Shaping a nanobody against a DUF429 domain-containing protein

The surface this nanobody covers, on an archaeal DUF429 domain-containing protein, is made of helices and neighbouring loops that mix charged and hydrophobic side chains. All structures and binding outcomes here are computed, and none has been checked by experiment.

Target: MYFIGIDLGWKMNPPRERGTALCTLSSRGQVEKIELVTTDEEIINEVTSKNHIWVGIDAPLIIPDHNKLRKCEKTLFSRGIRLLPTNRLFFERKFGGCRGEILASKLLSHGFRFPDQLSSEDRILFEVYPYGLLYIITHGKVPSYKKGGEYKRREHALRALHLASQWEPSLEIPSELKDEINRVPRRDLTGVADKIDALLSALCVYSHWINRGRRTESIGDNDDGFIILPRQEAID

Starting nanobody: EVQLVESGGGVVQPGGSLRLSCVASRIINNNNIMAWYRQTPGNQRDWLATISFLGRKSYADSVKGRFTVSRDNAKNTVYLQMNSLRPEDTALYYCRDKTNNYWGQGTLVTVSS

Here is the predicted structure of the unmutated complex.
């Protein structure tokens, strides 16, 4: 059983340089691979190499028939969690299409399916939202590893990994990733941020599997789209 | 490789209707994302309608309520039903398989008195 998180770049024809990241977790919570890729073909080759896999994608996968906010997006907004509006008209105007929907279409042809039941051992697709994950587990104090000065970005990147490990103790963060955060030039910190988002995407679906959905929830439905996120845990 | 062939274009008066067809050379299943575009001379292709997996459909504001996209997988065909046509709907109309990134050759629609 494997778990892949995808930080999907939303451009339909991504530029030659970047910017999709993949993170593979084992059933034991070990990071087996984390890499930057460009094309849908690279993504498909990686995820279809496994027969028993859950895939968490940081992009809308199901786009409803209306051009309004999705039900899941309205729910997140009501909880103070911001995200970009996601409807097909918006994606056609902004990006020339919805890459997440197209990727999902390709994966459905490879025997993947959306979750319609809590338990499955086969190929399943999930929409995930790494910012939303961090927002929930920090009660709104999200580390800022994508913007700001170099020192702040590195410090907040390490903080995000620490928070992930605290939230899911089964996760084993490789020292190589922590070393990369400290060593790469400033110009490569965006790729590091993409890798962290891919790891958090994988972590969300991993936690959903290993905890049998007890620490996560499905927000939305099959008609409007789903997002899997941590449950808001009660204090006391 | 998939080839897409559009048909059903022609000349129609304002307020009239046309049904465009897009026949694929290979099987198109319900998981393929199929879309319609149109193009006027000197301009980029404009997105009009999409039919996606799970039967999801979307329309550009300029055609919503007037155009309906559908498909018949047994015939490997996607349709665009165009009603209440206006002179500004005059264009080359293209079918696209967005999943595999194939385009048809286009069919001309002219709306004039």
């Amino acid at each position: 059983m494997y778990f892949i998180g995808i930080d999907l770049g939303w451009k339909m024809n991504p530029p030659r340089e970047r910017g999709t990241a993949l993170c593979t977790l084992s059933s034991r919570g070990q990071v087996e691979k984390i890499e930057l890729v460009t094309t849908d073909e690279e993504i498909i080759n990686e995820v279809t190499s496994k027969n028993h896999i859950w895939v968490g994608i940081d992009a809308p996968l199901i786009i409803p028939d209306h051009n309004k906010l999705r039900k899941c997006e309205k729910t997140l907004f009501s909880r103070g969690i911001r995200l970009l509006p996601t409807n097909r008209l918006f994606f056609e105007r902004k990006f020339g299409g919805c890459r997440g929907e197209i990727l999902a279409s390709k994966l459905l042809s490879h025997g993947f399916r959306f979750p319609d039941q809590l338990s499955s051992e086969d190929r399943i697709l999930f929409e995930v939202y790494p910012y939303g994950l961090l927002y929930i587990i920090t009660h709104g104090k999200v580390p800022s590893y994508k913007k700001g000065g170099e020192y702040k970005r590195r410090e907040h990147a390490l903080r995000a990994l620490h928070l992930a490990s605290q939230w899911e103790p089964s996760l084993e963060i490789p020292s190589e990733l922590k070393d990369e955060i400290n060593r790469v030039p400033r110009r490569d910190l965006t790729g590091v941020a993409d890798k962290i988002d891919a790891l958090l995407s994988a972590l969300c679906v991993y936690s959903h599997w290993i905890n049998r959905g007890r620490r996560t929830e499905s927000i939305g439905d099959n008609d409007d789209g789903f997002i899997i996120l941590p449950r808001q845990e009660a204090i006391d | 490789e998939v080839q897409l062939v559009e048909s059903g274009g022609g000349v129609v008066q304002p307020g009239g209707s046309l049904r465009l067809s897009c026949v694929a050379s290979r099987i198109i299943n319900n998981n393929n994302i199929m879309a319609w575009y149109r193009q006027t001379p000197g301009n980029q292709r404009d997105w009009l309608a999409t039919i996606s997996f799970l039967g999801r459909k979307s329309y550009a504001d300029s055609v919503k309520g007037r155009f309906t996209v559908s498909r018949d997988n047994a015939k490997n065909t996607v349709y665009l039903q165009m009603n209440s046509l206006r002179p500004e709907d005059t264009a080359l109309y293209y079918c696209r398989d967005k999943t595999n990134n194939y385009w048809g050759q286009g069919t001309l629609v002219t709306v004039s008195s």

Residues are numbered sequentially along each chain, not by an antibody scheme. Every swap is in the binder, and each design is built on and compared with the working design, the best so far.

What does N31W do in CDR1, where Asn31 rests on the target's Leu108 and makes a backbone hydrogen bond to its Ser105? It is predicted to strengthen binding, and this becomes the working design. Trp31 keeps both contacts and reaches the target's Arg113, probably because its broad ring covers more surface.

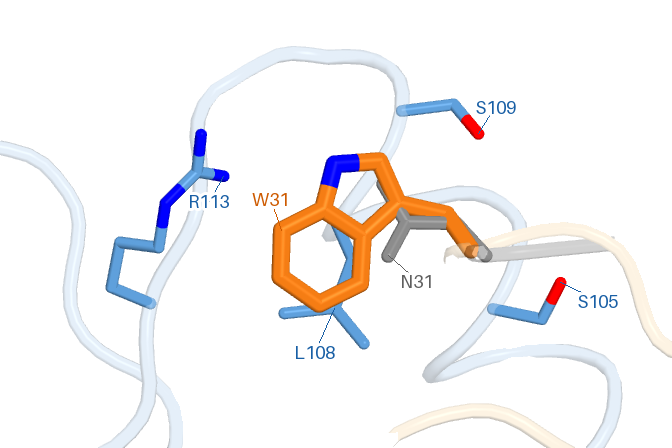
N31W (old side chain gray, new orange) beside the target's Ser105, Leu108, Ser109 and Arg113 (blue). Each close-up shows one of several predicted models, with close polar atoms joined by dashes; the text follows the consensus of the predictions, so the two can differ.

How does N29F+N32S+S52N+R56K fare? In CDR1, Asn29 has no lasting contact and Asn32 grazes the target's Ser105. In CDR2, Ser52 hydrogen-bonds to the target's Glu101, while Arg56 forms a salt bridge with its Asp223 and bonds to the backbone there and at Asn222. The design is predicted to bind better, and all four swaps carry forward. Asn52 adds packing on Glu101, and Lys56 keeps the bridge but trades the backbone bonds for the target's Pro64 and Asp65. Elsewhere, the binder's Asp61 pairs with the target's Arg93, while its Ser58 loses a hydrogen bond to the target's Arg88. No single swap can take the credit.

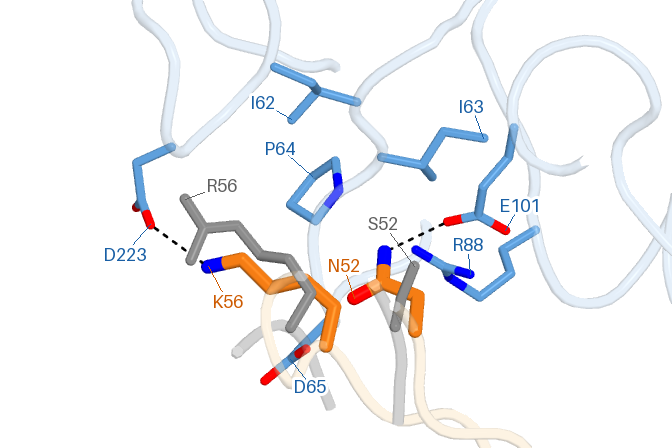
R56K and S52N with the target's Pro64, Asp65, Glu101 and Asp223.

What follows from W31D+K57T, when Trp31 lies on the target's Leu108, Ser109 and Arg113, and Lys57 in CDR2 only brushes its Asp65? The pair is predicted to weaken binding and is dropped. Thr57 makes a backbone hydrogen bond to Asp65, but Asp31 no longer packs on Arg113. The missing ring is the likelier cause.

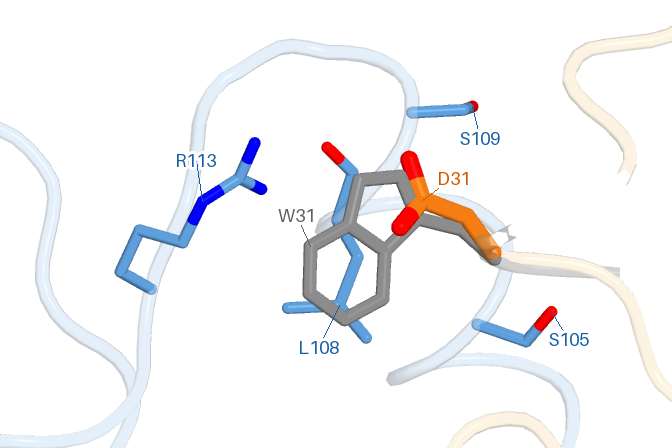
W31D beside the target's Ser105, Leu108, Ser109 and Arg113.

What about I33H+F53M+K98I+T99M? Ile33 in CDR1 sits on the target's Glu101, Ile102 and Ser105, and Phe53 in CDR2 on its Glu101, Ser105, Leu108 and Phe114. In CDR3, Lys98 bridges to the target's Glu92, and Thr99 hydrogen-bonds to its Ser105 and touches Lys106. This design is predicted to bind far worse, with no reliable placement on the target. Losing hydrophobic packing, a charge pair and a hydroxyl together is plausibly too much.

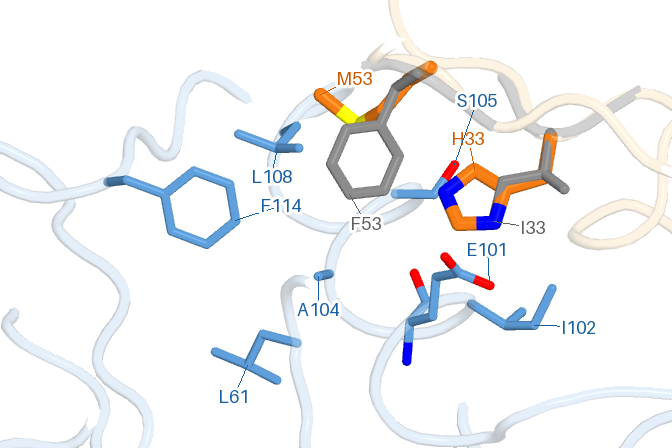
F53M and I33H overlaid on the earlier pose, near the target's Glu101, Ile102, Leu108 and Phe114.

How does the interface respond to I33K+L54N, replacing Ile33 on the target helix and Leu54, a CDR2 residue against the target's Ile62? The change is computed to be highly unfavorable, and no dependable pose emerges. Both swaps put polar groups against a target isoleucine, which may explain it.

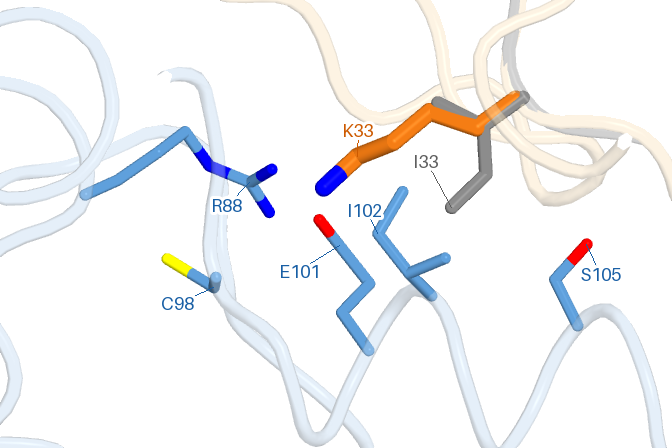
I33K overlaid on the earlier pose, near the target's Arg88, Glu101, Ile102 and Ser105.

Where does I28V+I33E+S58R+T99S lead? Ile28 in CDR1 touches the target's Ser109, Ser58 in CDR2 touches its Arg88, and Ile33 and Thr99 share its Ser105. Binding is predicted to weaken sharply, leaving the pose uncertain. Like charges may be responsible, since Glu33 would face the target's Glu101 and Arg58 would face Arg88.

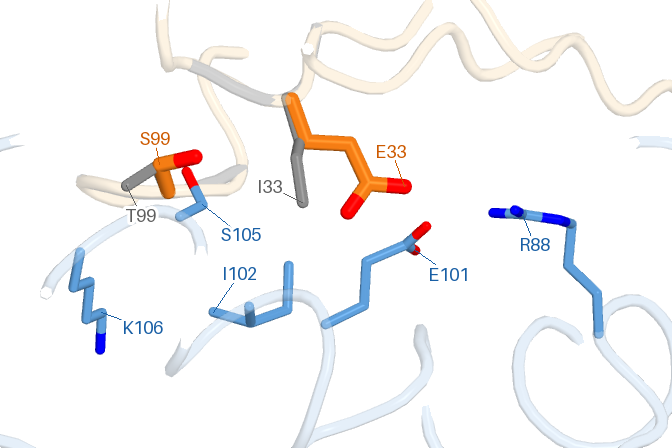
T99S and I33E overlaid on the earlier pose, near the target's Glu101, Ile102, Ser105 and Lys106.

What happens with I33W+L54F, which puts aromatics where Ile33 meets the target's Ile102 and Leu54 meets its Ile62? The pair is predicted to be strongly deleterious, with no trustworthy complex. Both positions stay hydrophobic, so size or shape is the suspected problem.

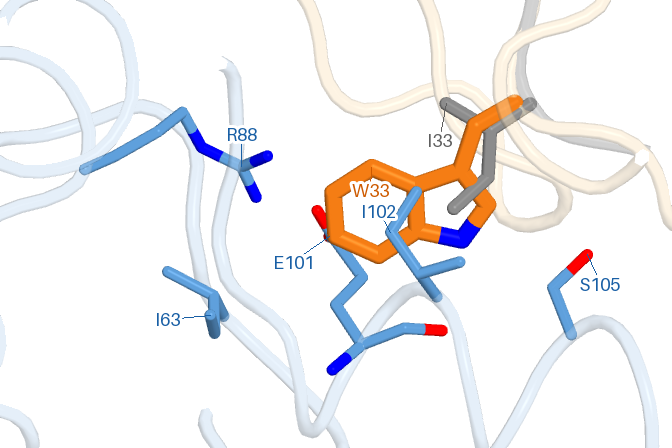
I33W overlaid on the earlier pose, near the target's Arg88, Glu101, Ile102 and Ser105.

Does K57R matter, given that Lys57 only skims the target's Asp65? It is predicted to be neutral, so lysine stays. Arg57 hydrogen-bonds to Asp65 through its backbone, which needs no particular side chain.

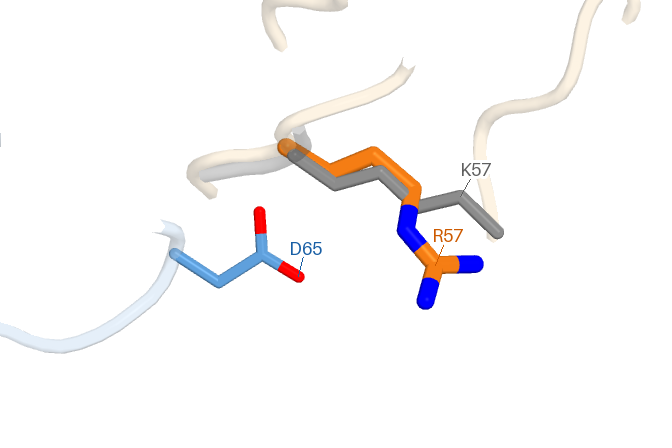
K57R beside the target's Asp65.

How does W31Y compare, exchanging the ring that covers the target's Leu108, Ser109 and Arg113? Predicted binding is about the same, and tryptophan stays. Tyr31 gives up Ser109 but packs on the other two and hydrogen-bonds to Arg113. Either ring seems able to span this patch.

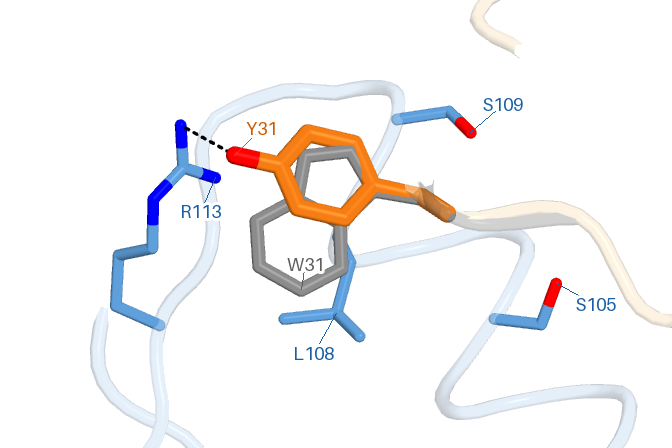
W31Y beside the target's Ser105, Leu108, Ser109 and Arg113.

What comes of W31Q+I33Y+G55N+K56Y? Trp31 and Ile33 lie along the target helix around Ser105, Gly55 in CDR2 has no stable contact, and Lys56 pairs with the target's Asp223. The design is predicted to bind much worse and finds no convincing pose. It removes a ring and a salt bridge while enlarging position 33, and any of these could contribute.

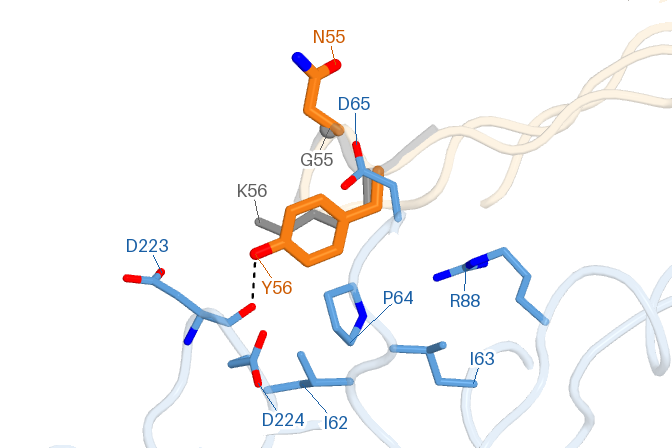
K56Y and G55N overlaid near the target's Pro64, Asp65 and Asp223.

And I28L+L54V+S58H+T99Q, where Ile28, Leu54 and Ser58 touch the target's Ser109, Ile62 and Arg88 respectively, and Thr99 bonds to its Ser105? The set is computed to be very unfavorable, with no credible docking. Larger side chains may fit poorly at 58 and 99, though neither is tested alone.

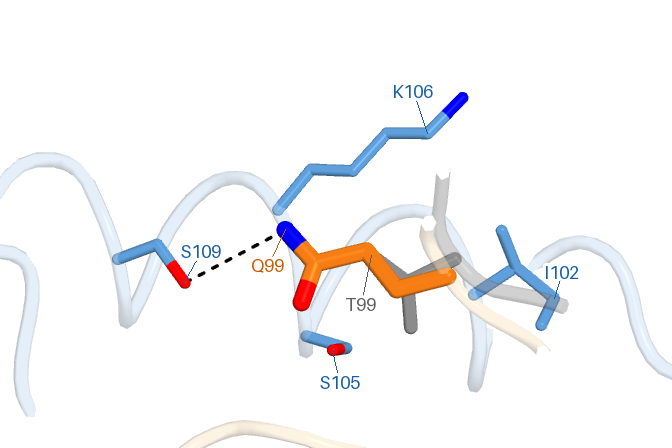
T99Q near the target's Ile102, Ser105, Lys106 and Ser109.

What is the effect of F53S+K56R, with Phe53 against the target's Leu108 and Phe114, and Lys56 paired with its Asp223? It is predicted to weaken binding greatly, and the pose becomes unreliable. Arginine already occupied position 56 in earlier designs that docked, so suspicion falls on losing the phenyl ring from a hydrophobic patch.

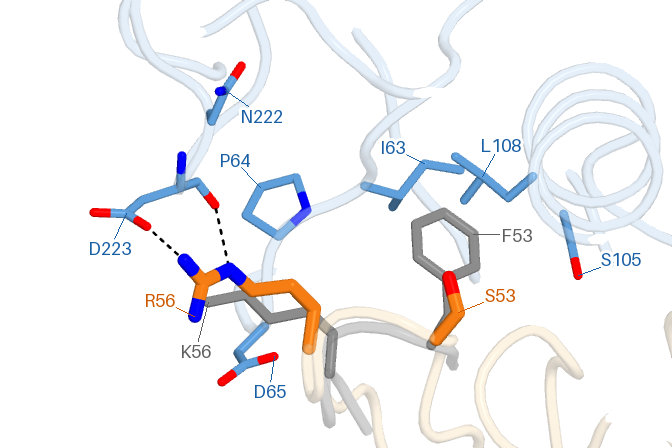
K56R and F53S near the target's Asp65, Leu108 and Asp223.

What if K57N removes the charge that lightly touches the target's Asp65? The swap is predicted to be neutral and is not kept. Asn57 makes the same backbone bond as arginine, suggesting that charge matters little here.

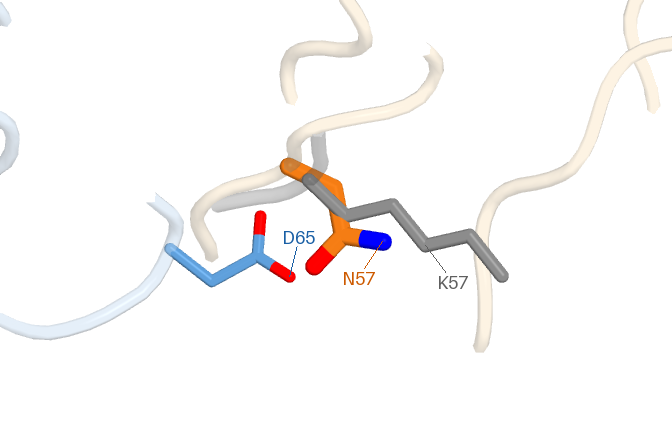
K57N beside the target's Asp65.

What does G55V change, at a glycine with no regular target contact? Predicted binding hardly moves, and glycine remains. Val55 also stays clear of the target, and the loop apparently accommodates it.

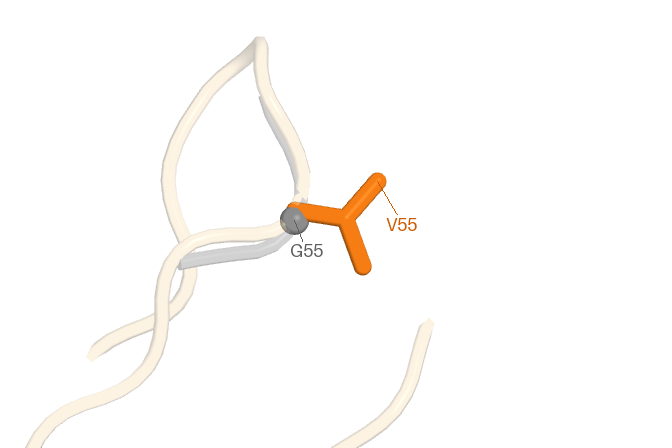
G55V, with no target residue close enough to draw.

How does S58E+T99N play out, when Ser58 lies against the target's Arg88 and Thr99 against its Ser105 and Lys106? The pair is predicted to bind far worse. Glu58 touches the target's Arg88 and Leu89 without forming a salt bridge, and Asn99 keeps the hydrogen bond to Ser105 but loses the packing. An unpaired charge or a looser CDR3 fit could be the cost.

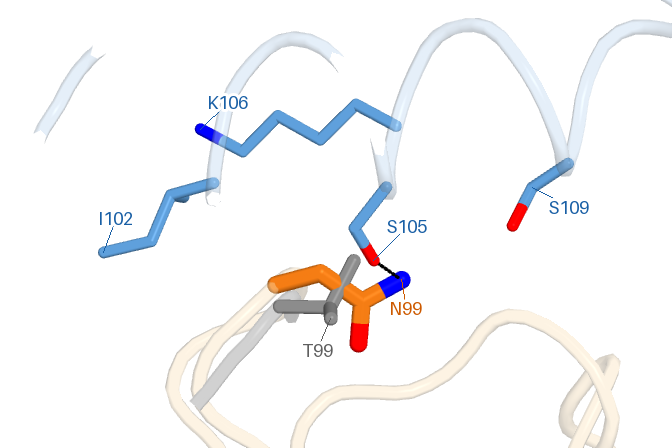
T99N beside the target's Ile102, Ser105, Lys106 and Ser109.

What results from I28N+T50V, where Ile28 rests on the target's Ser109 and Thr50 in CDR2 grazes its Glu92? The pair is predicted to be beneficial and is kept. Asn28 still touches Ser109, Val50 brushes the target's Arg88 and Glu92, and the binder's Ser58 regains its hydrogen bond to Arg88. These small shifts do not clearly explain the gain.

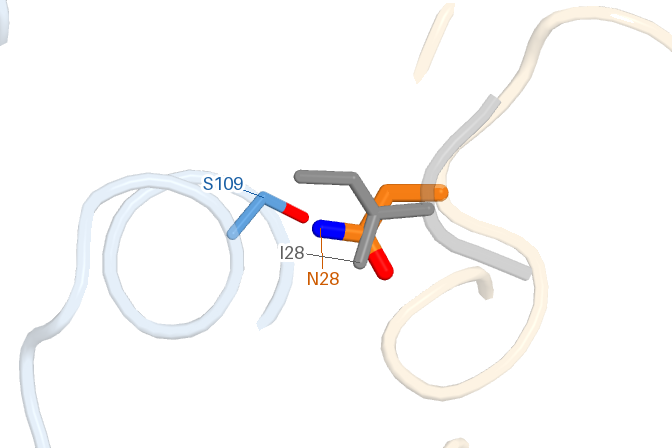
I28N beside the target's Ser109.

That design is the best overall. It carries I28N+N29F+N31W+N32S+T50V+S52N+R56K and is predicted to bind far better than the start, with a confidently modelled interface.

Final nanobody: EVQLVESGGGVVQPGGSLRLSCVASRINFNWSIMAWYRQTPGNQRDWLAVINFLGKKSYADSVKGRFTVSRDNAKNTVYLQMNSLRPEDTALYYCRDKTNNYWGQGTLVTVSS

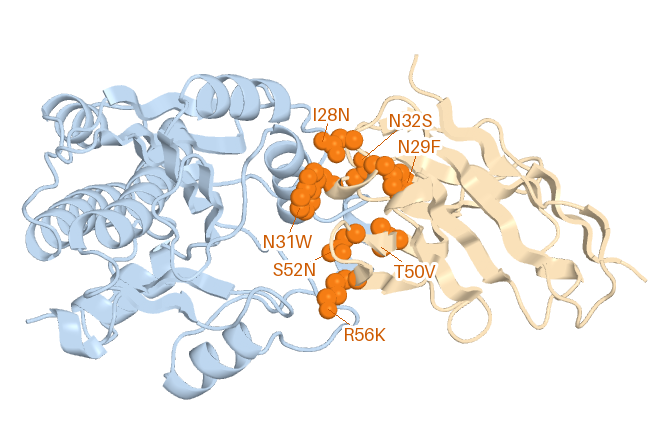
The final complex, target pale blue and binder pale orange, with side chains that differ from the start as orange spheres.

The predictions favor a binder that grips the target helix around Ser105. They favor tryptophan or tyrosine at binder position 31, reaching the target's Leu108 and Arg113, along with Ile33 on its Ile102, Phe53 on its Leu108 and Phe114, and Leu54 on its Ile62. Around this core, the binder's Asn52, Ser58 and Thr99 hydrogen-bond to the target's Glu101, Arg88 and Ser105, while its Lys56 and Lys98 pair with the target's Asp223 and Glu92. Binder positions 55 and 57 tolerate the single swaps tried.

The predictions argue against charge or rings at 33, losing the ring at 53, and enlarging 58 and 99. Those warnings all come from combined swaps, so they mark risky choices without settling the cost of each.